Engineer: The target is a bacterial 4Fe-4S ferredoxin-type domain-containing protein, or one domain of it. Its site is largely loops, with hydrophobic side chains beside an acidic helical stretch.

Target sequence: MGMFIRVDVDNSIVAKTPGLAEKLVEVCPVKIFALGKKAGAVAVVEENVDECTLCDLCMQACPQGIRVIKLYE

Starting minibinder, 90 residues: SVIDIRIINFKERAAFVERESIRIRQAKRNGTASQEEIDEVVKMIEALQILNKRDIKRIEKHAPKRYADDLVWLKEMRKIIAEWLKEVLN

Predicted complex (target, then binder):
Amino acid sequence: MGMFIRVDVDNSIVAKTPGLAEKLVEVCPVKIFALGKKAGAVAVVEENVDECTLCDLCMQACPQGIRVIKLYE
Amino acid sequence: SVIDIRIINFKERAAFVERESIRIRQAKRNGTASQEEIDEVVKMIEALQILNKRDIKRIEKHAPKRYADDLVWLKEMRKIIAEWLKEVLN
């Protein structure tokens, strides 16, 4: 649902690190991530994606499994 | 601060939406706009309206005096964005 921001998640990478899904939920100031249905996975909360502050905290926590893309410029 | 970042992001997103609104209106006049393209720009304008409302509300609640000039501008943009929507739907 993001018109300005796309968030790509690779849960095979997120799930490899114990506690990383919970860290992703915690670090996002606008709550883009929630715990997913499968253990160790996250889901994107689509109504919050366009609130992204471009702070990079999620990509710093999981640089191989999270990408945040500006769809404008 | 978070409010500063939101204002910067809003300015960039508004500039992009303005360009897309102009482009699609020109394409409509030239007969080269598909309904799908028009609908995408409408959704983009509506998303910007949501962000505009949220930024106004946050500033009014947390720092209306510090960001008073930005608040005036955001309220002006609320009217301008509504006109973009009317023009694209027309």

Analyst: The structures and binding effects here are all computed predictions, not experimental findings. I label target residues as such; the rest are the binder's.

Engineer: Does I5M reduce the binder's affinity?

Analyst: No, it raises predicted affinity greatly. On helix 1, methionine rests against target T53 as isoleucine does, while N9 gains a hydrogen bond to that residue's backbone and L51 reaches target E51. The flexible chain may let the helix settle better. This mutant becomes the baseline.

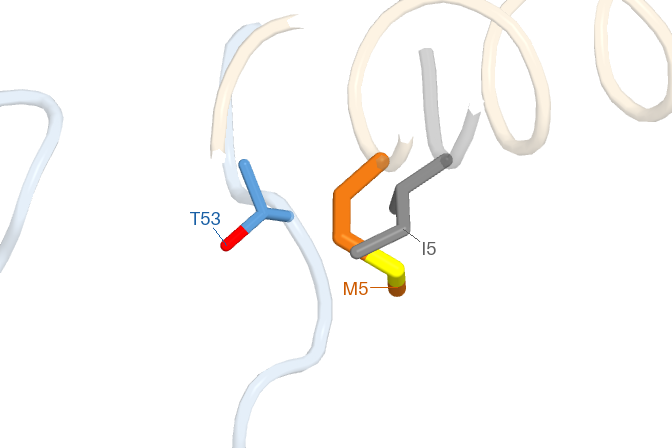
I5M near target T53, with the old side chain gray, the new one orange and target residues blue. The close-ups each come from a single predicted structure, whose polar contacts are dashed; some don't hold up in repeat predictions, and the text doesn't count them.

Engineer: Does binding rise after V2Y with M5H?

Analyst: No, it is predicted to fall sharply. Position 2 on helix 1 shifts from target P29 to target V30 and T53, and histidine only grazes target T53. Lost methionine packing or tyrosine's bulk could be responsible.

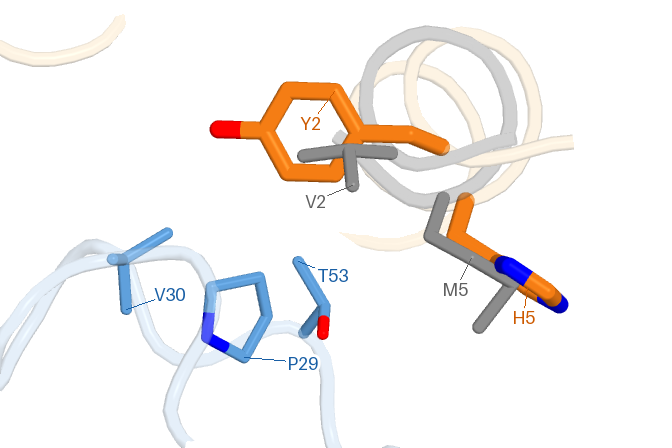
V2Y and M5H near target P29, V30 and T53.

Engineer: What do R6M and R13L do to the strength of the complex?

Analyst: They weaken it in the model. Helix 1 loses R6's salt bridge to target E51. Leucine keeps R13's packing on target F4 and Y72, but not its hydrogen bonds to target Y72 and the backbone of target D50 and C52. Either loss may matter.

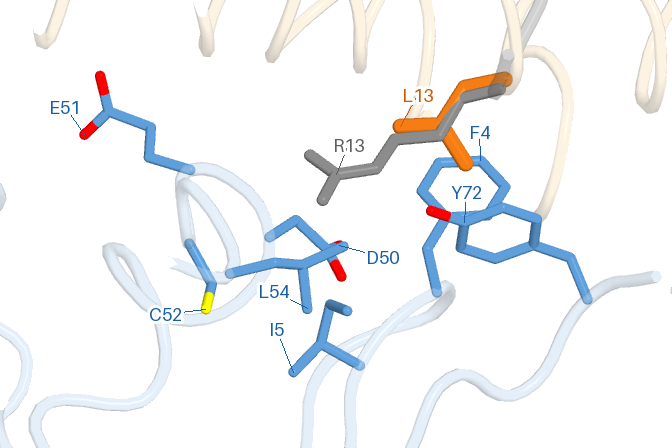
R13L near target F4, D50, C52 and Y72.

Engineer: Does the R13K, L51A mutant show enhanced affinity over the baseline?

Analyst: No, computed affinity is greatly diminished. Lysine keeps the packing but hydrogen-bonds only to target D50's backbone. On helix 2, alanine appears too short to replace L51 against target F4, D50 and E51.

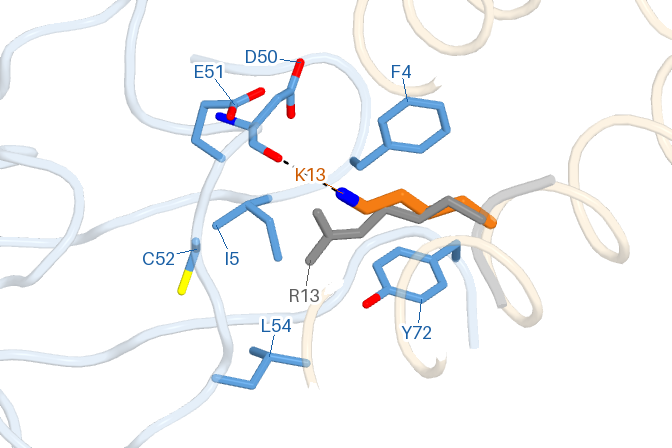
R13K near target F4, D50, C52 and Y72.

Engineer: Can I order E40R with M44L without worrying about losing binding?

Analyst: Yes, binding is expected to improve. On helix 2, leucine keeps contact with target F4 and adds the hydrophobic target M3. Position 40 only skims target M3 either way, though positive charge may suit this acidic site. Neither swap earns sole credit, and both join the baseline.

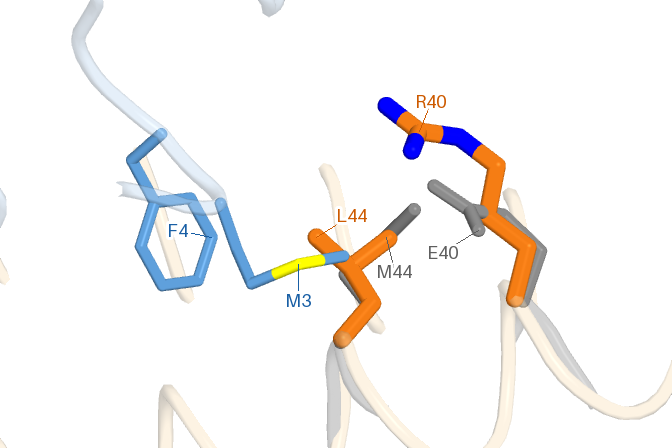
M44L and E40R near target M3 and F4.

Engineer: Do L44W and L51R reduce affinity?

Analyst: Yes, modelled affinity drops steeply. Tryptophan extends to target L71 and Y72, and arginine adds a salt bridge to target E51. However, R13 loses its bonds to target C52 and Y72, and K43 leaves target M3. The added bulk may displace useful contacts.

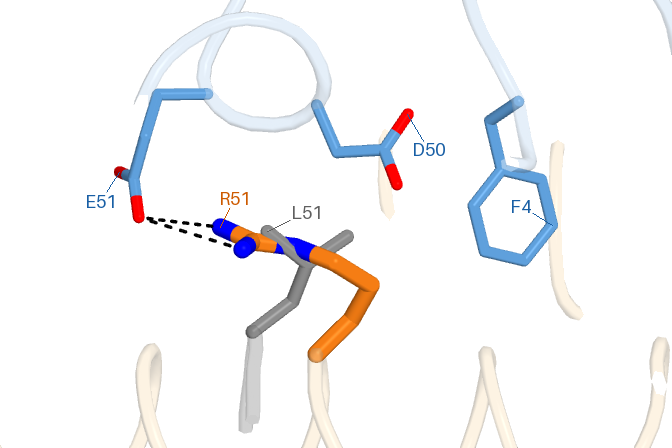
L51R near target F4, D50 and E51.

Engineer: Tell me whether binding rises after R6Q with R40K.

Analyst: No, predicted binding falls. Glutamine replaces the salt bridge to target E51 with a hydrogen bond, while position 40 remains peripheral. N9 trades its hold on target T53 for a backbone bond to target C52. R58 pairs with target E51, apparently without making up the difference.

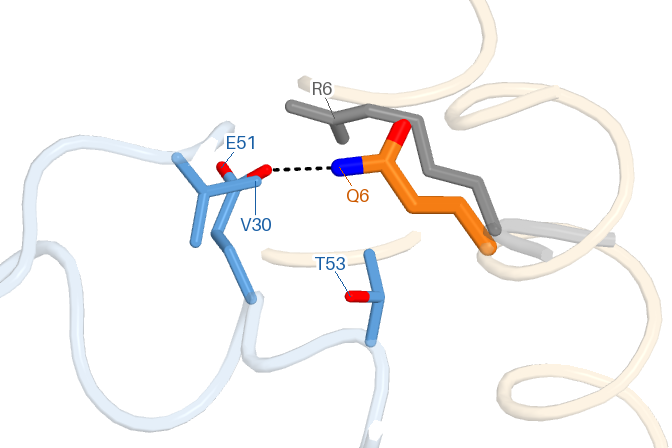
R6Q near target V30, E51 and T53.

Engineer: How do K43S and L51I affect the strength of the complex?

Analyst: They weaken it considerably in the prediction. Serine still meets target M3, but isoleucine keeps only target F4, losing target D50 and E51. R54's packing on target E51 also goes. Branching near the backbone may fit poorly at 51, though serine could contribute.

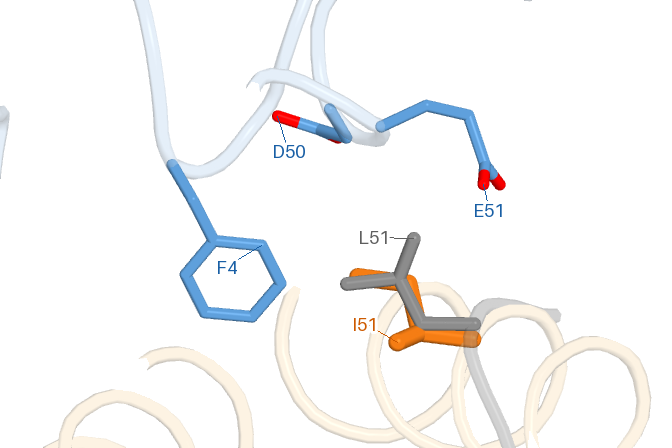
L51I near target F4, D50 and E51.

Engineer: Is affinity enhanced over the baseline with E12W and R40D?

Analyst: No, it is predicted to diminish. On helix 1, tryptophan gives up the salt bridge to target K70 and merely brushes target Y72. Position 40 still hardly meets target M3, but its negative charge might be unwelcome near an acidic site.

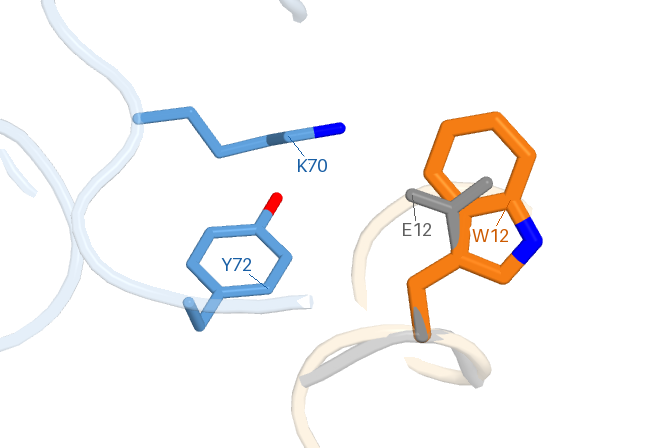
E12W near target K70 and Y72.

Engineer: Can I order V2I with R6Q without risking binding?

Analyst: No, binding is expected to drop. Isoleucine sits against target P29 as valine does. Glutamine again reduces the salt bridge with target E51 to a hydrogen bond, and N9 loses packing on target T53. That casts suspicion on R6Q without isolating it.

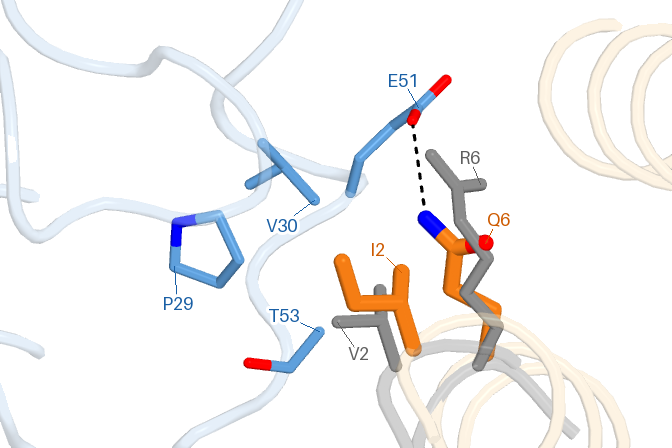
R6Q and V2I near target P29, V30, E51 and T53.

Engineer: Does E12Q lower affinity?

Analyst: No, computed affinity stays about the same. Glutamine loses the salt bridge and only grazes target K70 and Y72, so that charge pair looks dispensable.

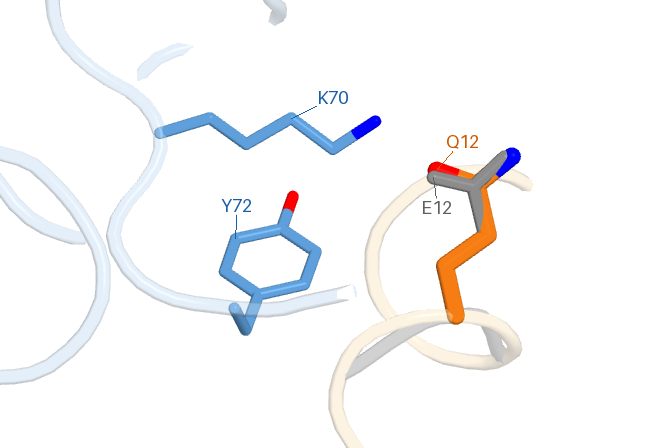
E12Q near target K70 and Y72.

Engineer: Does binding go up after R19M with L44M?

Analyst: No, it stays flat in the model. Position 19 on helix 1 loses a marginal touch on target E73, and methionine at 44 keeps target F4 but not target M3. Either medium hydrophobic side chain seems acceptable at 44. The baseline stands.

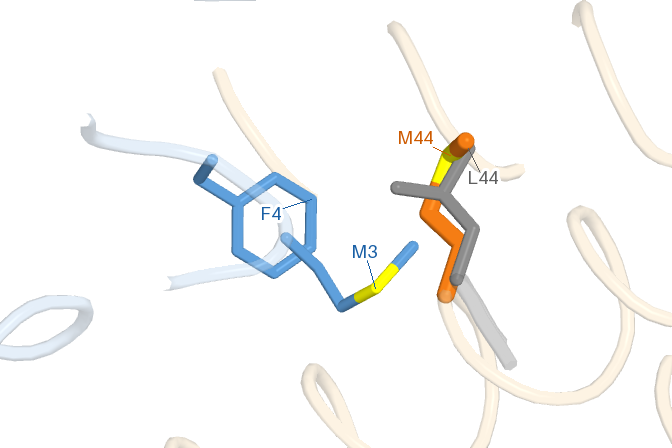
L44M near target M3 and F4.

Engineer: What does R13K alone do to the complex's strength?

Analyst: Nothing notable is predicted. Lysine loses the hydrogen bond to target Y72, but retains the aromatic packing and the backbone bonds to target D50 and C52. This suggests L51A drives the earlier pair's loss, alone or in concert with lysine. The baseline keeps R13.

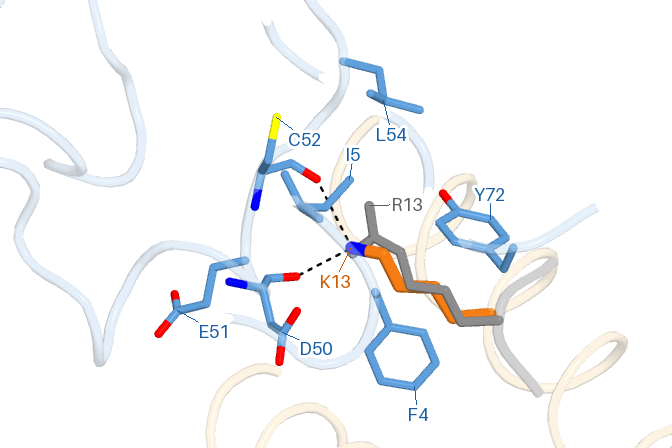
R13K near target F4, D50, C52 and Y72.

Engineer: Does the R6E, R13L mutant have higher affinity than the baseline?

Analyst: No, modelled affinity is far lower. Glutamate puts a like charge beside target E51 in place of a salt bridge, and leucine packs but forfeits R13's hydrogen bonds. Repulsion plausibly compounds that loss.

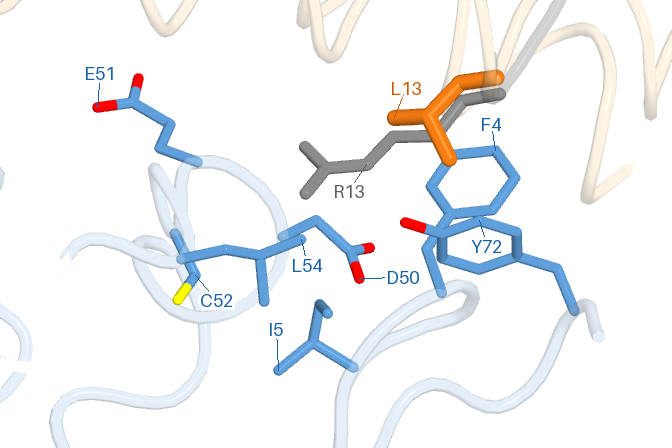
R13L near target F4, D50, C52 and Y72.

Engineer: Can I order L44K with A47F and expect to keep binding?

Analyst: No, a large drop is predicted. Lysine scarcely reaches target M3 and F4, where leucine packs. Nearby on helix 2, phenylalanine keeps alanine's contacts with both and adds target D50, which L51 loses. R13's bond to target Y72 also disappears. Crowding, or charge on a hydrophobic patch, could explain it.

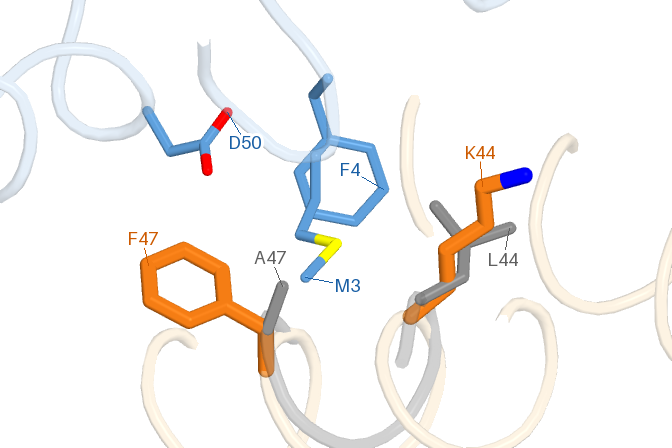
A47F and L44K near target M3, F4 and D50.

Engineer: Do R6L and R23E reduce affinity?

Analyst: No, they raise predicted affinity. Leucine exchanges the salt bridge for packing against target E51 and T53, while M5 gains target C55 and R13 gains target I5. The improvement comes despite L44 leaving target F4 and D55 nearing the like-charged target E51.

Position 23 on helix 1 has no stable contact either way, but its charge reversal could still contribute. Packing can apparently replace charge at position 6. This mutant is the new baseline.

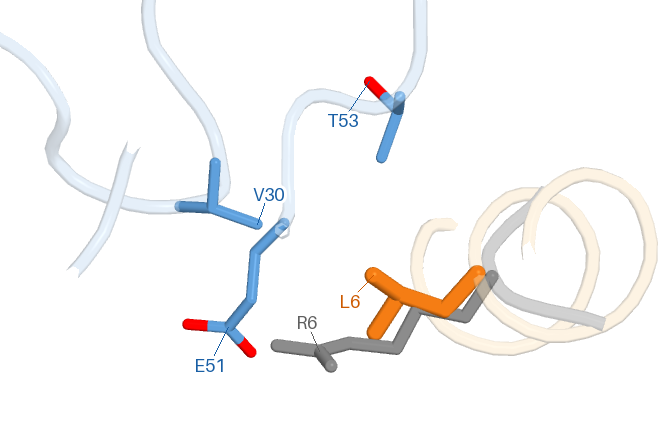
R6L near target V30, E51 and T53.

Engineer: Tell me whether binding rises after V17I with L44F.

Analyst: No, predicted binding falls sharply. In the baseline, V17 on helix 1 meets target F4 and L44 meets target M3. Larger side chains may crowd that patch, but the mutant cannot be placed reliably, so no new contacts explain the result.

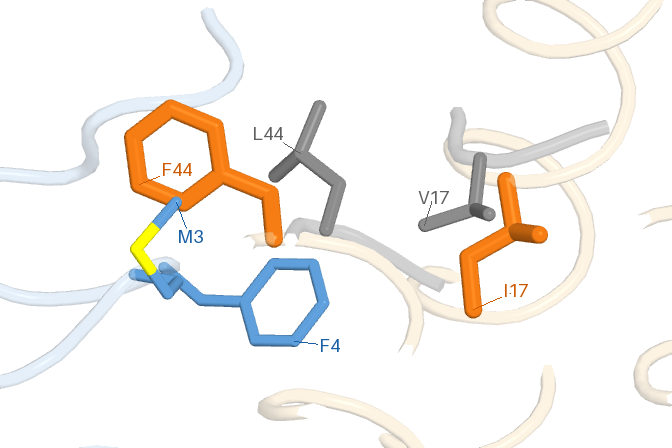
L44F and V17I laid onto the baseline's pose, near target M3 and F4.

Engineer: What do N9Y and R54H do to the strength of the complex?

Analyst: They weaken it greatly in the model. In the baseline, N9 on helix 1 bonds to target T53's backbone. R54 on helix 2 bonds to target N48 and the backbone of target E47, and forms a salt bridge with target E51. The rings may disrupt this network, though the mutant's placement is too uncertain to tell.

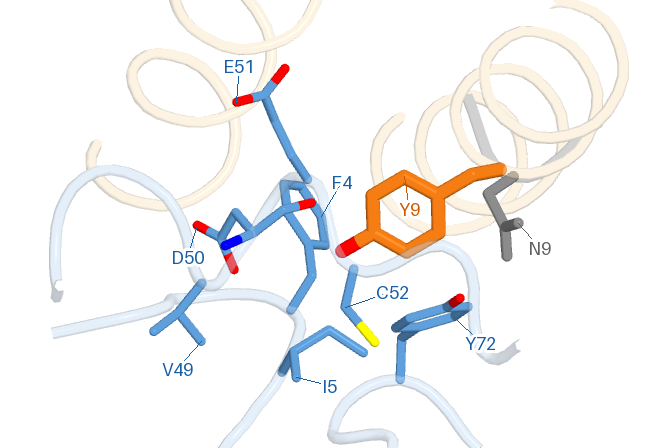
N9Y laid onto the baseline's pose, near target F4, D50, E51 and C52.

Engineer: Which design is best overall?

Analyst: The one carrying I5M, R6L, R23E, E40R and M44L. It is predicted to bind far better than the start, with a confidently modelled interface.

Final sequence: SVIDMLIINFKERAAFVERESIEIRQAKRNGTASQEEIDRVVKLIEALQILNKRDIKRIEKHAPKRYADDLVWLKEMRKIIAEWLKEVLN

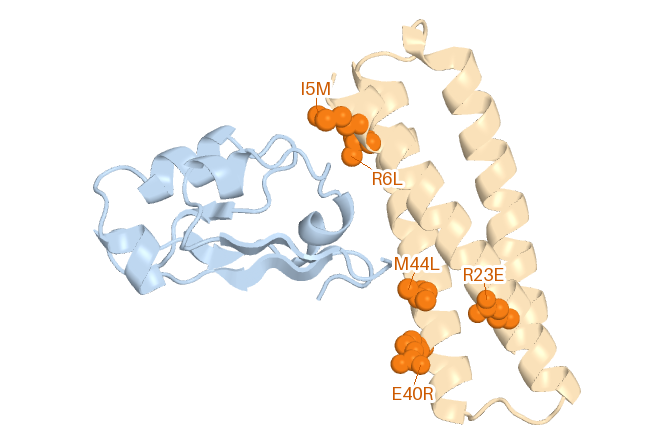
The final complex, with the target pale blue, the binder pale orange and side chains that differ from the start as orange spheres.

Engineer: What does this target want from a binder?

Analyst: The predictions favor moderate hydrophobic packing around a polar network. M5 and L6 cover target T53, F16 meets target F4 and Y72, and V17, K43, L44, A47 and L48 surround target M3 and F4. Leucine is preferred at 51, while 44 appears to accept leucine or methionine.

Position 13 favors a long, positive hydrogen-bond donor, arginine or lysine, for the backbone of target D50 and C52. N9 holds target T53, and R54 and R58 pair with target E51. E12's salt bridge seems optional.

With the caution that they come from paired swaps, the predictions disfavor aromatic bulk at 44 or 47, replacing L51, leucine at 13, glutamine or glutamate at 6, and rings at 2, 5, 9 or 54.